# Nanobody substitutions against a thiol:disulfide interchange protein

The target was a thiol:disulfide interchange protein: MLKSAIKRFSQLLVLMMVSTLALAAESYQEGTHYIRLSKPVPVSVPGKIEVAELFWYGCPHCFEFEPYVESWSKNLPDDVNFERVPATFSKLWQTHAGAFYAAAALGIGDKLHGDFFNRIHRNNEKLADVDSLAKFFANYGVTEDEAKKALKSFGVKSRVQQAGARIRGYQALGVPGLVINGKYRIDTGMAGSWTNMLKIAEYLVEQERNAVK

The starting nanobody was: QVQLVESGGGLVQPGGSLRLSCAASGFSFSDGFVISMGWFRQAPGQGLEAVAAIEGFGGKTYYADSVKGRFTISRDNSKNTLYLQMNSLRAEDTAVYYCAAKGYDFFEPGGAKYYWGQGTLVTVSS

Here is the predicted structure of the unmutated complex.
Amino acid sequence: MLKSAIKRFSQLLVLMMVSTLALAAESYQEGTHYIRLSKPVPVSVPGKIEVAELFWYGCPHCFEFEPYVESWSKNLPDDVNFERVPATFSKLWQTHAGAFYAAAALGIGDKLHGDFFNRIHRNNEKLADVDSLAKFFANYGVTEDEAKKALKSFGVKSRVQQAGARIRGYQALGVPGLVINGKYRIDTGMAGSWTNMLKIAEYLVEQERNAVK
Amino acid sequence: QVQLVESGGGLVQPGGSLRLSCAASGFSFSDGFVISMGWFRQAPGQGLEAVAAIEGFGGKTYYADSVKGRFTISRDNSKNTLYLQMNSLRAEDTAVYYCAAKGYDFFEPGGAKYYWGQGTLVTVSS
């Protein structure tokens, strides 16, 4: 009787420890919290684990997610490449994607990224044409003419087309989203919270890190 | 291309239950496109009343005081369907019930667009 109860208690403790370790290691499930892409999309930086954020400046959920993902991305390990990928689901979204790449080409992208969201969501600006974008960019140490040249450039147009191909390869139907190593996509409705978006991403990054070893 | 289609309305006795369904197409409830979804109702000669809502993300729910404790809003992301479970029905719950979604406007940055179903009649009567 006593030996049997001690054995069952020890087995319960082991089950609880295994369940705790299993929850930590298997806390997120394919098909429930993330999906596997049917065909992997190549990463941009060989030898690093890629985390791609899918976004649109006009997206209210992307605006809400921005402080979470911005803070999180600043503390990523050196073996992780964080990259933002603007979605291109309509002509308007392609214009905003162009603005993202033009700002990057001018070296001002990091400075204005958060303010782009603020102008749309807090100030009701559209930023949907070259003239309004050029005026916006001019607050960041470039001239309106420099901004217009970048916004109209073939290089920026080429980057927007490449982003479109990446979004199609990710099979993404909405934003925001996170894609890990071009293999797994985390959708907001599957994650359930902004912090869970990031926890699932960390889980998948660790799985990819360990898969080579 | 967004469509919302309600079903499950009908005649029910006081104290009875009904479950309304709202099938969505043209977007996915799980992809973060939907800001919120909800149920509204309009009784004859009355204005439109918000009944219940669920956030598109995070799952927080809201209920009118008149239905709190009796009605439950929920969703099934795998079926792209919103539900309203209505229990302890009363005569004053008689109305046309509408499913609605507040989603992002693809053509207006930061904007929202409202999508409505056709409505389903719920009659609570002896």
């Amino acid at each position: 009787m006593l030996k049997s109860a001690i054995k069952r208690f020890s087995q319960l403790l082991v089950l609880m420890m295994v369940s705790t370790l299993a929850l930590a290691a298997e806390s997120y499930q394919e098909g429930t919290h993330y999906i596997r892409l049917s065909k992997p999309v190549p990463v941009s930086v060989p030898g690093k684990i890629e985390v791609a954020e899918l976004f649109w400046y006009g997206c209210p959920h992307c605006f809400e997610f921005e402080p979470y993902v911005e803070s999180w991305s600043k503390n990523l390990p050196d073996d992780v490449n964080f990259e933002r990928v603007p979605a291109t689901f309509s002509k308007l979204w392609q214009t905003h994607a162009g603005a993202f790449y033009a700002a990057a080409a001018l070296g001002i992208g990091d400075k204005l990224h958060g303010d782009f969201f603020n102008r749309i969501h807090r100030n009701n600006e559209k930023l949907a044409d070259v003239d309004s974008l050029a005026k916006f960019f001019a607050n960041y140490g470039v001239t309106e003419d420099e901004a217009k040249k970048a916004l109209k450039s073939f290089g920026v147009k080429s980057r927007v087309q490449q982003a479109g191909a990446r979004i199609r390869g990710y099979q993404a139907l909405g934003v925001p989203g996170l894609v890990i190593n071009g293999k797994y996509r985390i959708d907001t409705g599957m994650a359930g919270s902004w912090t869970n978006m990031l926890k699932i991403a960390e889980y998948l990054v660790e799985q990819e890190r360990n898969a080579v070893k | 291309q967004v469509q919302l289609v309600e079903s499950g309305g009908g005649l029910v006795q006081p104290g009875g239950s009904l479950r309304l369904s709202c099938a969505a197409s043209g977007f996915s409830f799980s992809d973060g496109f939907v800001i919120s979804m909800g149920w509204f109702r309009q009784a004859p000669g009355q204005g439109l009343e918000a009944v219940a809502a669920i956030e598109g993300f995070g799952g927080k729910t809201y209920y009118a005081d008149s239905v709190k404790g009796r009605f439950t809003i929920s969703r099934d992301n795998s079926k792209n369907t919103l539900y309203l479970q209505m229990n302890s029905l009363r005569a004053e719950d008689t109305a046309v019930y509408y499913c609605a979604a507040k989603g992002y406007d693809f053509f207006e940055p930061g904007g929202a667009k409202y999508y409505w179903g056709q409505g389903t009649l719920v009659t609570v009567s002896s």

Every structure and outcome here reflects a model's prediction of the interface, not a laboratory measurement.

## Step 1: Pro109 to Ser

Against the target, the variant with Pro109 to Ser in CDR3 was predicted to perform worse than the starting design. The proline had nestled against target Leu92, His96, Ile120 and Lys126, whereas the serine variant could not be placed reliably. A small polar side chain probably replaced neither the ring's nonpolar surface nor its restraint on the loop.

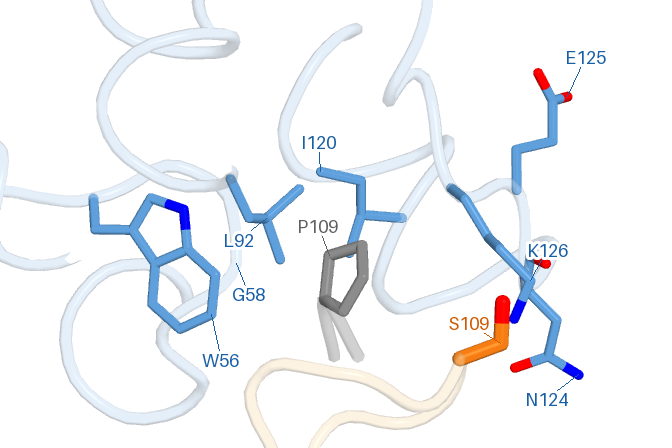
Pro109 (gray) to Ser (orange), with the variant overlaid on the earlier pose, near target residues (blue) including Leu92, Ile120 and Lys126. Only one of the repeated predictions is pictured each time, with dashes for its possible hydrogen bonds; some don't hold up in repeat predictions, and the text doesn't count them.

## Step 2: Phe57 to Tyr

Changing Phe57 to Tyr in CDR2 lowered the predicted affinity. Phenylalanine had rested against target Thr188, Gly192, Ser193 and Trp194, but tyrosine gave no trustworthy binding geometry. The site may have had little room for a rigid ring extended by a hydroxyl.

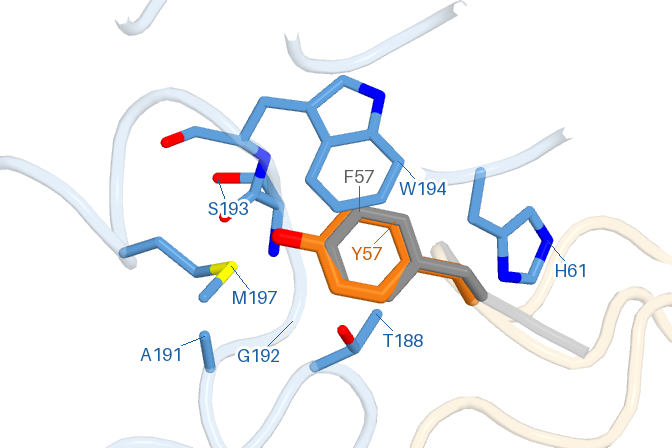
Phe57 to Tyr beside target Thr188, Gly192, Ser193 and Trp194.

## Step 3: Phe57 to Met

The model suggested that Phe57 to Met greatly enhanced recognition of the target, and the substitution was carried forward. Methionine met the same target residues as phenylalanine, while binder Phe106 gained contact with target Phe89. A flexible, nonpolar chain plausibly fitted beside target Trp194 more easily than either aromatic ring, letting the rest of the nanobody settle.

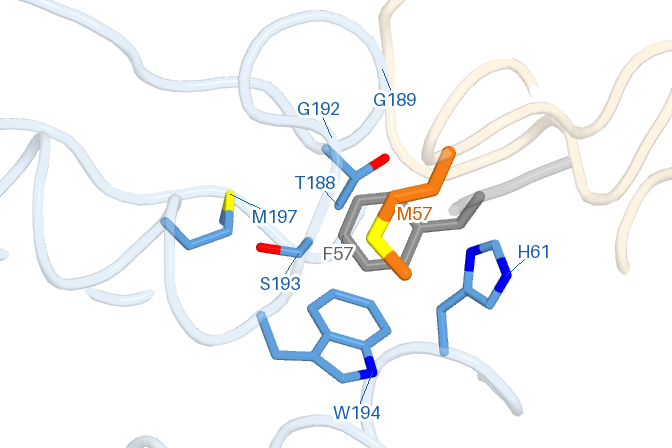
Phe57 to Met beside target Thr188, Gly192, Ser193 and Trp194.

## Step 4: Phe33 to Ile

With Phe33 to Ile in CDR1, the modelled complex weakened relative to the best design so far. Phenylalanine had only grazed target Gly174 and Val175. Isoleucine sat more firmly on Gly174, and binder Glu108 gained packing against target Lys126, but binder Tyr104 lost its packing against target Val175. Phe33 may therefore have mattered mostly for positioning its neighbours.

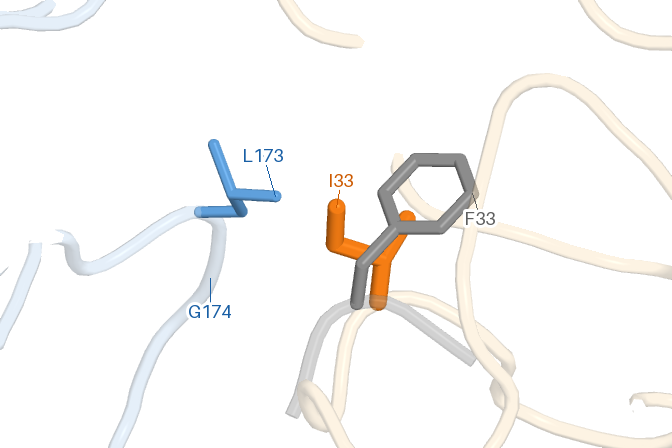
Phe33 to Ile near target Leu173 and Gly174.

## Step 5: Tyr104 to Glu and Pro109 to Arg

Tyr104 to Glu plus Pro109 to Arg, both in CDR3, versus the best design so far: a large predicted advantage to the existing design. Tyr104 had covered target Cys59, Pro60, Trp93 and Val175 and hydrogen-bonded to the Val175 backbone, while Pro109 had occupied the patch around target Leu92 and Ile120. The variant had no dependable placement. Charges probably suited these largely nonpolar surfaces poorly, though the two effects could not be separated.

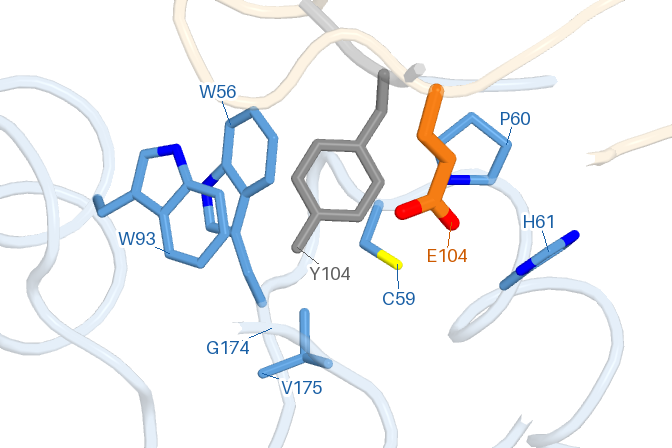
Tyr104 to Glu among target Cys59, Pro60, Trp93 and Val175.

## Step 6: Phe107 to Asp and Ala112 to Ser

The CDR3 variant with Phe107 to Asp and Ala112 to Ser performed better in prediction than the best design so far, and both substitutions were kept. Phe107 had brushed target Ser90 and Leu92, and aspartate brushed only Leu92. Binder position 112 made no lasting contact in either form. Elsewhere, binder Ser30 gained packing against target Gly189. The local contacts did not explain the gain, and neither substitution could be credited alone.

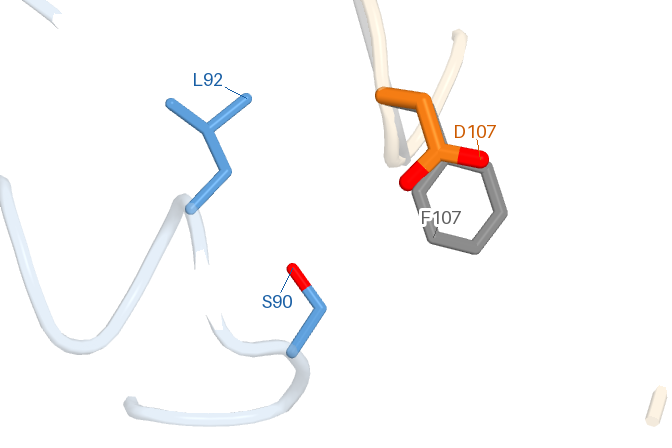
Phe107 to Asp near target Ser90 and Leu92.

## Step 7: Asp31 to Val and Gly58 to Lys

Together, Asp31 to Val in CDR1 and Gly58 to Lys in CDR2 sharply lowered the expected affinity. Valine kept the contact with target Gly174 and added Asp187. Binder Gly58 had shared a backbone hydrogen bond with target Gly192, which lysine merely skimmed. Binder Ser30 also traded packing against target Gly189 for a hydrogen bond to Asp187. Losing glycine's close approach was a plausible cause, although valine may have contributed.

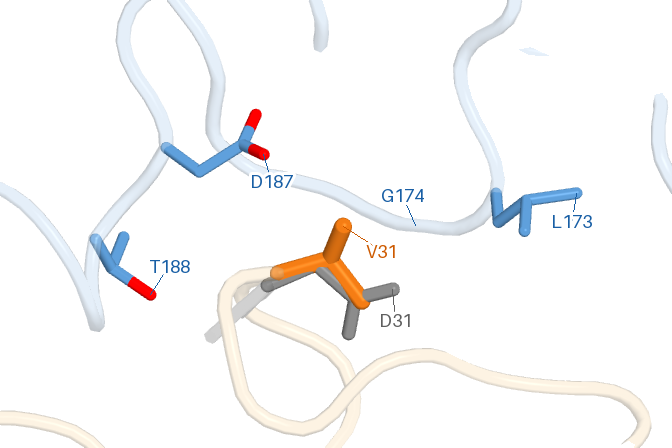
Asp31 to Val near target Gly174 and Asp187.

## Step 8: Asp31 to Gly and Phe33 to Tyr

The model suggested that Asp31 to Gly with Phe33 to Tyr hindered recognition. Binder position 31 exchanged packing against target Gly174 for a backbone hydrogen bond with Val175, while position 33 lost its faint contact with Val175. Binder Ser28 reached target Leu173, but packing disappeared between binder Ser30 and target Gly189, and between binder Tyr104 and target Trp93 and Val175. As in step 4, new CDR1 contacts apparently came at Tyr104's expense.

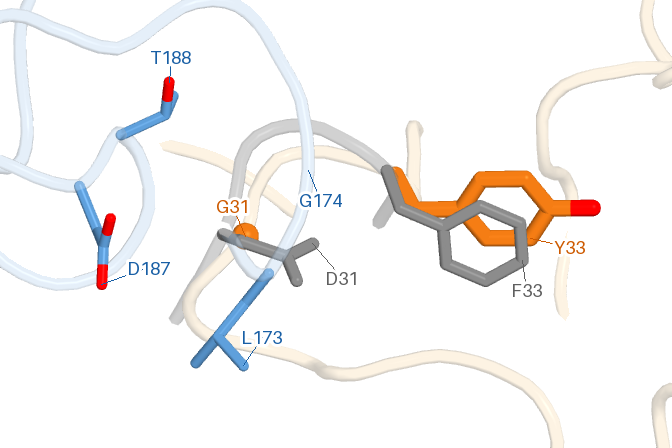
Asp31 to Gly and Phe33 to Tyr near target Leu173, Gly174 and Asp187.

## Step 9: Phe33 to Ile and Gly110 to Met

Owing to Phe33 to Ile and Gly110 to Met, the predicted complex weakened greatly. Phe33 had lightly touched target Val175, and Gly110 in CDR3 had formed a backbone hydrogen bond with target Gly58. The variant yielded no convincing arrangement. Ile33 alone had cost less in an earlier design, hinting that methionine added harm by crowding this backbone pairing.

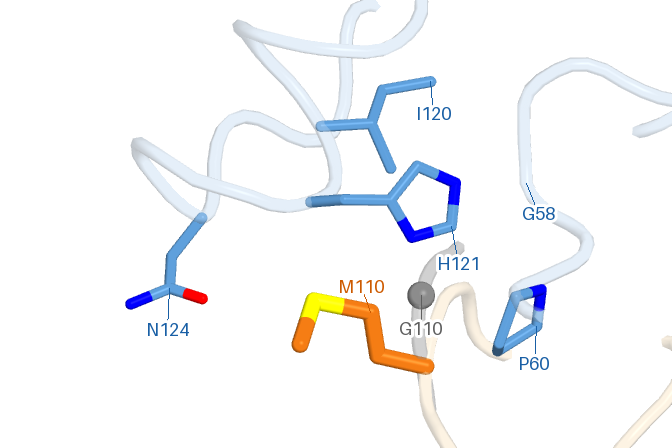
Gly110 to Met near target Gly58, Pro60, Ile120 and His121.

## Step 10: Phe106 to Leu

Comparing Phe106 to Leu in CDR3 with the best design so far, predicted binding favored the existing design. Leucine preserved both the packing against target Trp93 and the hydrogen bond from its own backbone to that residue, but lost target Phe89. Binder Ser30 also lost its packing against target Gly189. The larger ring was probably needed to span both aromatic partners.

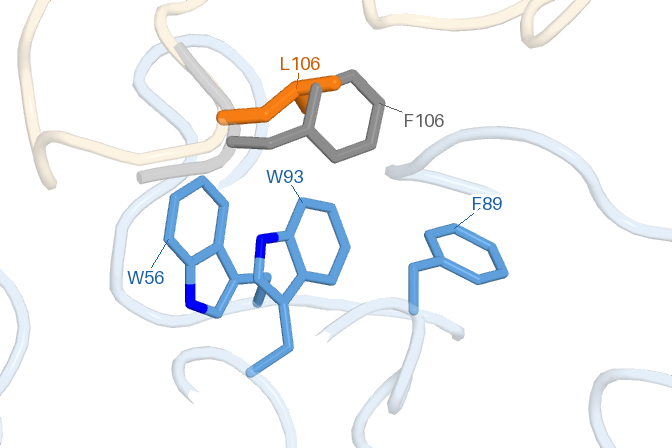
Phe106 to Leu beside target Trp56, Phe89 and Trp93.

## Step 11: Ile35 to Glu

The variant with Ile35 to Glu in CDR1 was predicted to outperform the best design so far and was carried forward. Isoleucine had grazed target His61, and glutamate grazed both Pro60 and His61, while binder Ser30 gained a hydrogen bond to target Asp187. A carboxylate might have suited the nearby histidine, but no salt bridge appeared, so the benefit could have been indirect.

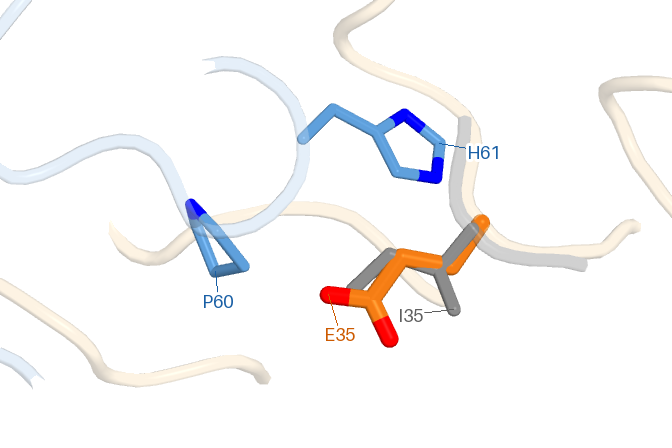
Ile35 to Glu near target Pro60 and His61.

## Step 12: Gly32 to Thr

Changing Gly32 to Thr in CDR1 greatly lowered the computed affinity. The glycine backbone had hydrogen-bonded to target His61 and Thr188. Threonine added packing against target Gly174, Val175, Pro176 and Thr188, but kept only the His61 bond. Binder Ser30 also lost its hydrogen bonds to target Asp187, Thr188 and Gly189. The branched side chain likely displaced the loop, costing more than the extra packing repaid.

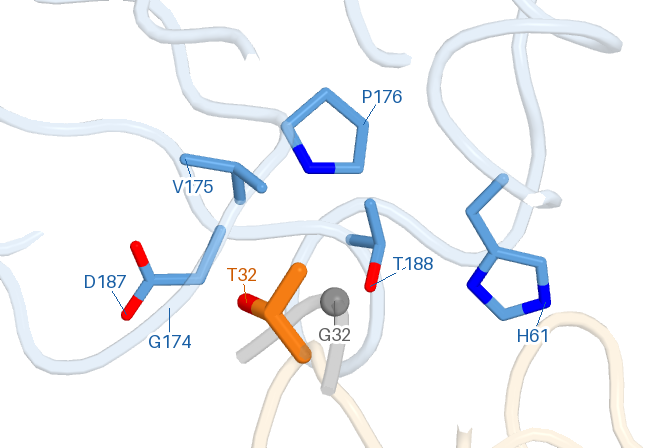
Gly32 to Thr among target His61, Gly174, Val175, Pro176 and Thr188.

## Step 13: Tyr104 to Phe

The model suggested that Tyr104 to Phe severely hindered recognition. The ring still lay against target Trp56, Cys59, Pro60, Trp93 and Val175, but the hydrogen bond to the Val175 backbone was gone, as were binder Ser30's bonds to target Asp187 and Thr188. Since only the hydroxyl had been removed, it appeared to be an anchor that packing could not replace.

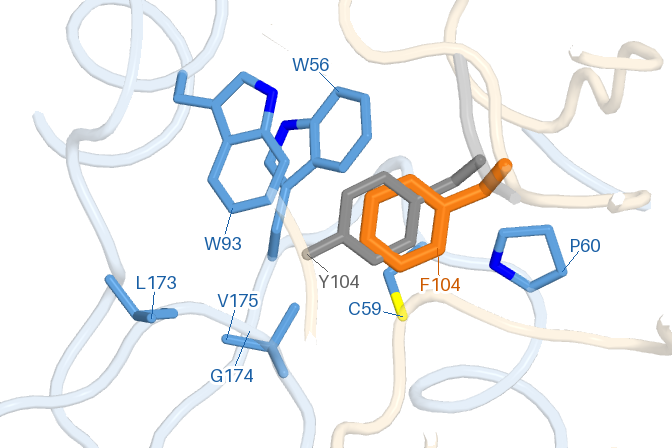
Tyr104 to Phe among target Trp56, Cys59, Pro60, Trp93 and Val175.

## Step 14: Pro109 to Ser

With Pro109 to Ser, this time applied to the best design so far, the modelled complex became much weaker. Proline's firm contacts with target Leu92, His96, Ile120 and Lys126 gave way to glancing ones with those residues, Trp56 and Gly58. Binder Tyr104 also lost its packing against target Pro60. This supported the reading from step 1 that proline both filled the patch and shaped CDR3.

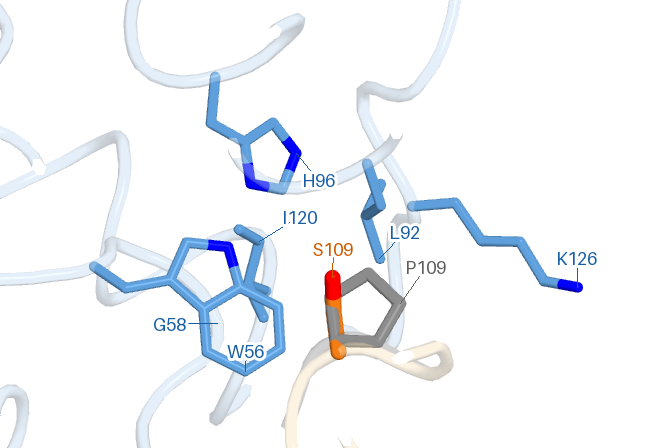
Pro109 to Ser among target Leu92, His96, Ile120 and Lys126.

## Step 15: Asp107 to Glu

Asp107 to Glu versus the best design so far was roughly a tie in predicted binding, so aspartate stayed. Aspartate had only skimmed target Ser90 and Leu92, whereas the longer glutamate hydrogen-bonded to Ser90. At the interface's edge, competition from water may have left that bond worth little.

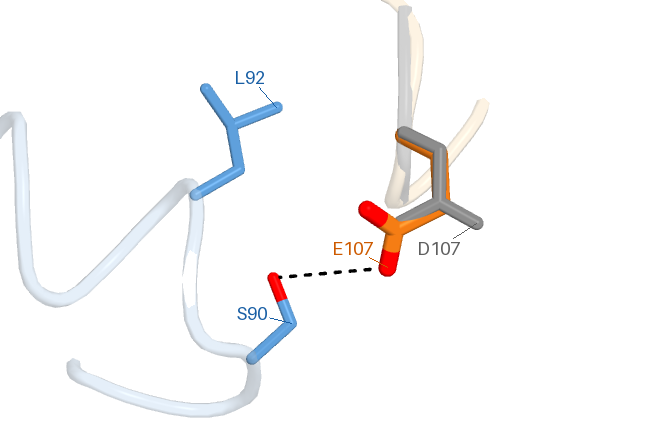
Asp107 to Glu near target Ser90 and Leu92.

## Step 16: Phe33 to Leu and Phe106 to Leu

The variant with Phe33 to Leu and Phe106 to Leu was predicted to perform far worse than the best design so far. Leu33 replaced a light touch on target Val175 with packing against Trp93 and Gly174, while Leu106 again kept target Trp93 and lost Phe89. Binder Tyr104 gained packing and a hydrogen bond with target His61 but lost Trp56, and binder Ser30 lost its bonds to target Asp187 and Thr188. The drop exceeded that of Leu106 alone in an earlier design, suggesting that Leu33 added to the disruption.

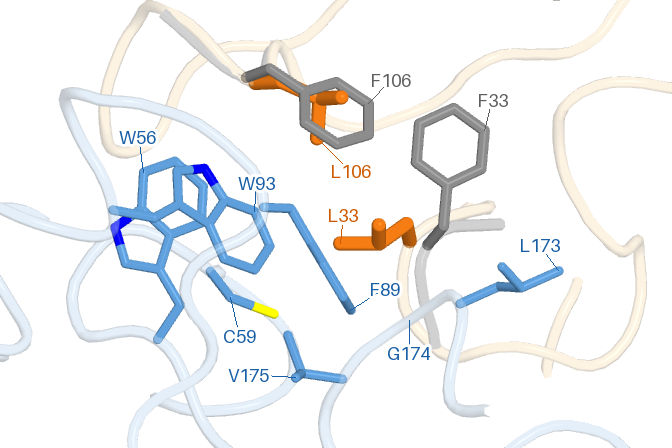
Phe33 to Leu and Phe106 to Leu near target Phe89, Trp93, Gly174 and Val175.

## The best design and what the target favored

The best design overall came from step 11 and combined Ile35 to Glu, Phe57 to Met, Phe107 to Asp and Ala112 to Ser. It was predicted to bind far better than the starting nanobody, with a confidently modelled interface.

Its sequence was: QVQLVESGGGLVQPGGSLRLSCAASGFSFSDGFVESMGWFRQAPGQGLEAVAAIEGMGGKTYYADSVKGRFTISRDNSKNTLYLQMNSLRAEDTAVYYCAAKGYDFDEPGGSKYYWGQGTLVTVSS

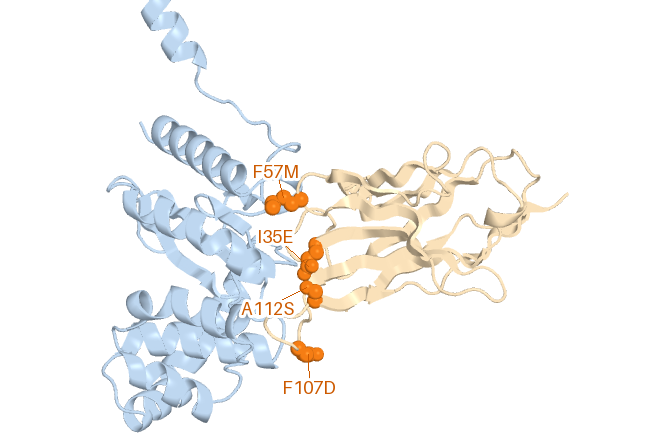
The final complex, with the target pale blue, the binder pale orange and side chains that differ from the start as orange spheres.

The predictions favored a binder anchored through CDR3: Tyr104 with its hydroxyl on the target Val175 backbone, Phe106 spanning target Phe89 and Trp93, and Pro109 against target Leu92 and Ile120. Binder Glu108 formed a salt bridge with target Lys126, though it was never varied. In CDR2, flexible methionine at position 57 was preferred to either aromatic residue tried.

They also favored close backbone contact, with glycine at binder position 32, probably also at 58 and 110, and binder Ser30 bonded along target Asp187 to Gly189. Acidic side chains suited the lightly contacting binder positions 35 and 107. The things to avoid were bulk at those glycines, serine at 109, charging 104 and 109 together, and replacing binder Phe33 despite its sparse contacts. Added contacts did not help when they displaced the established anchors.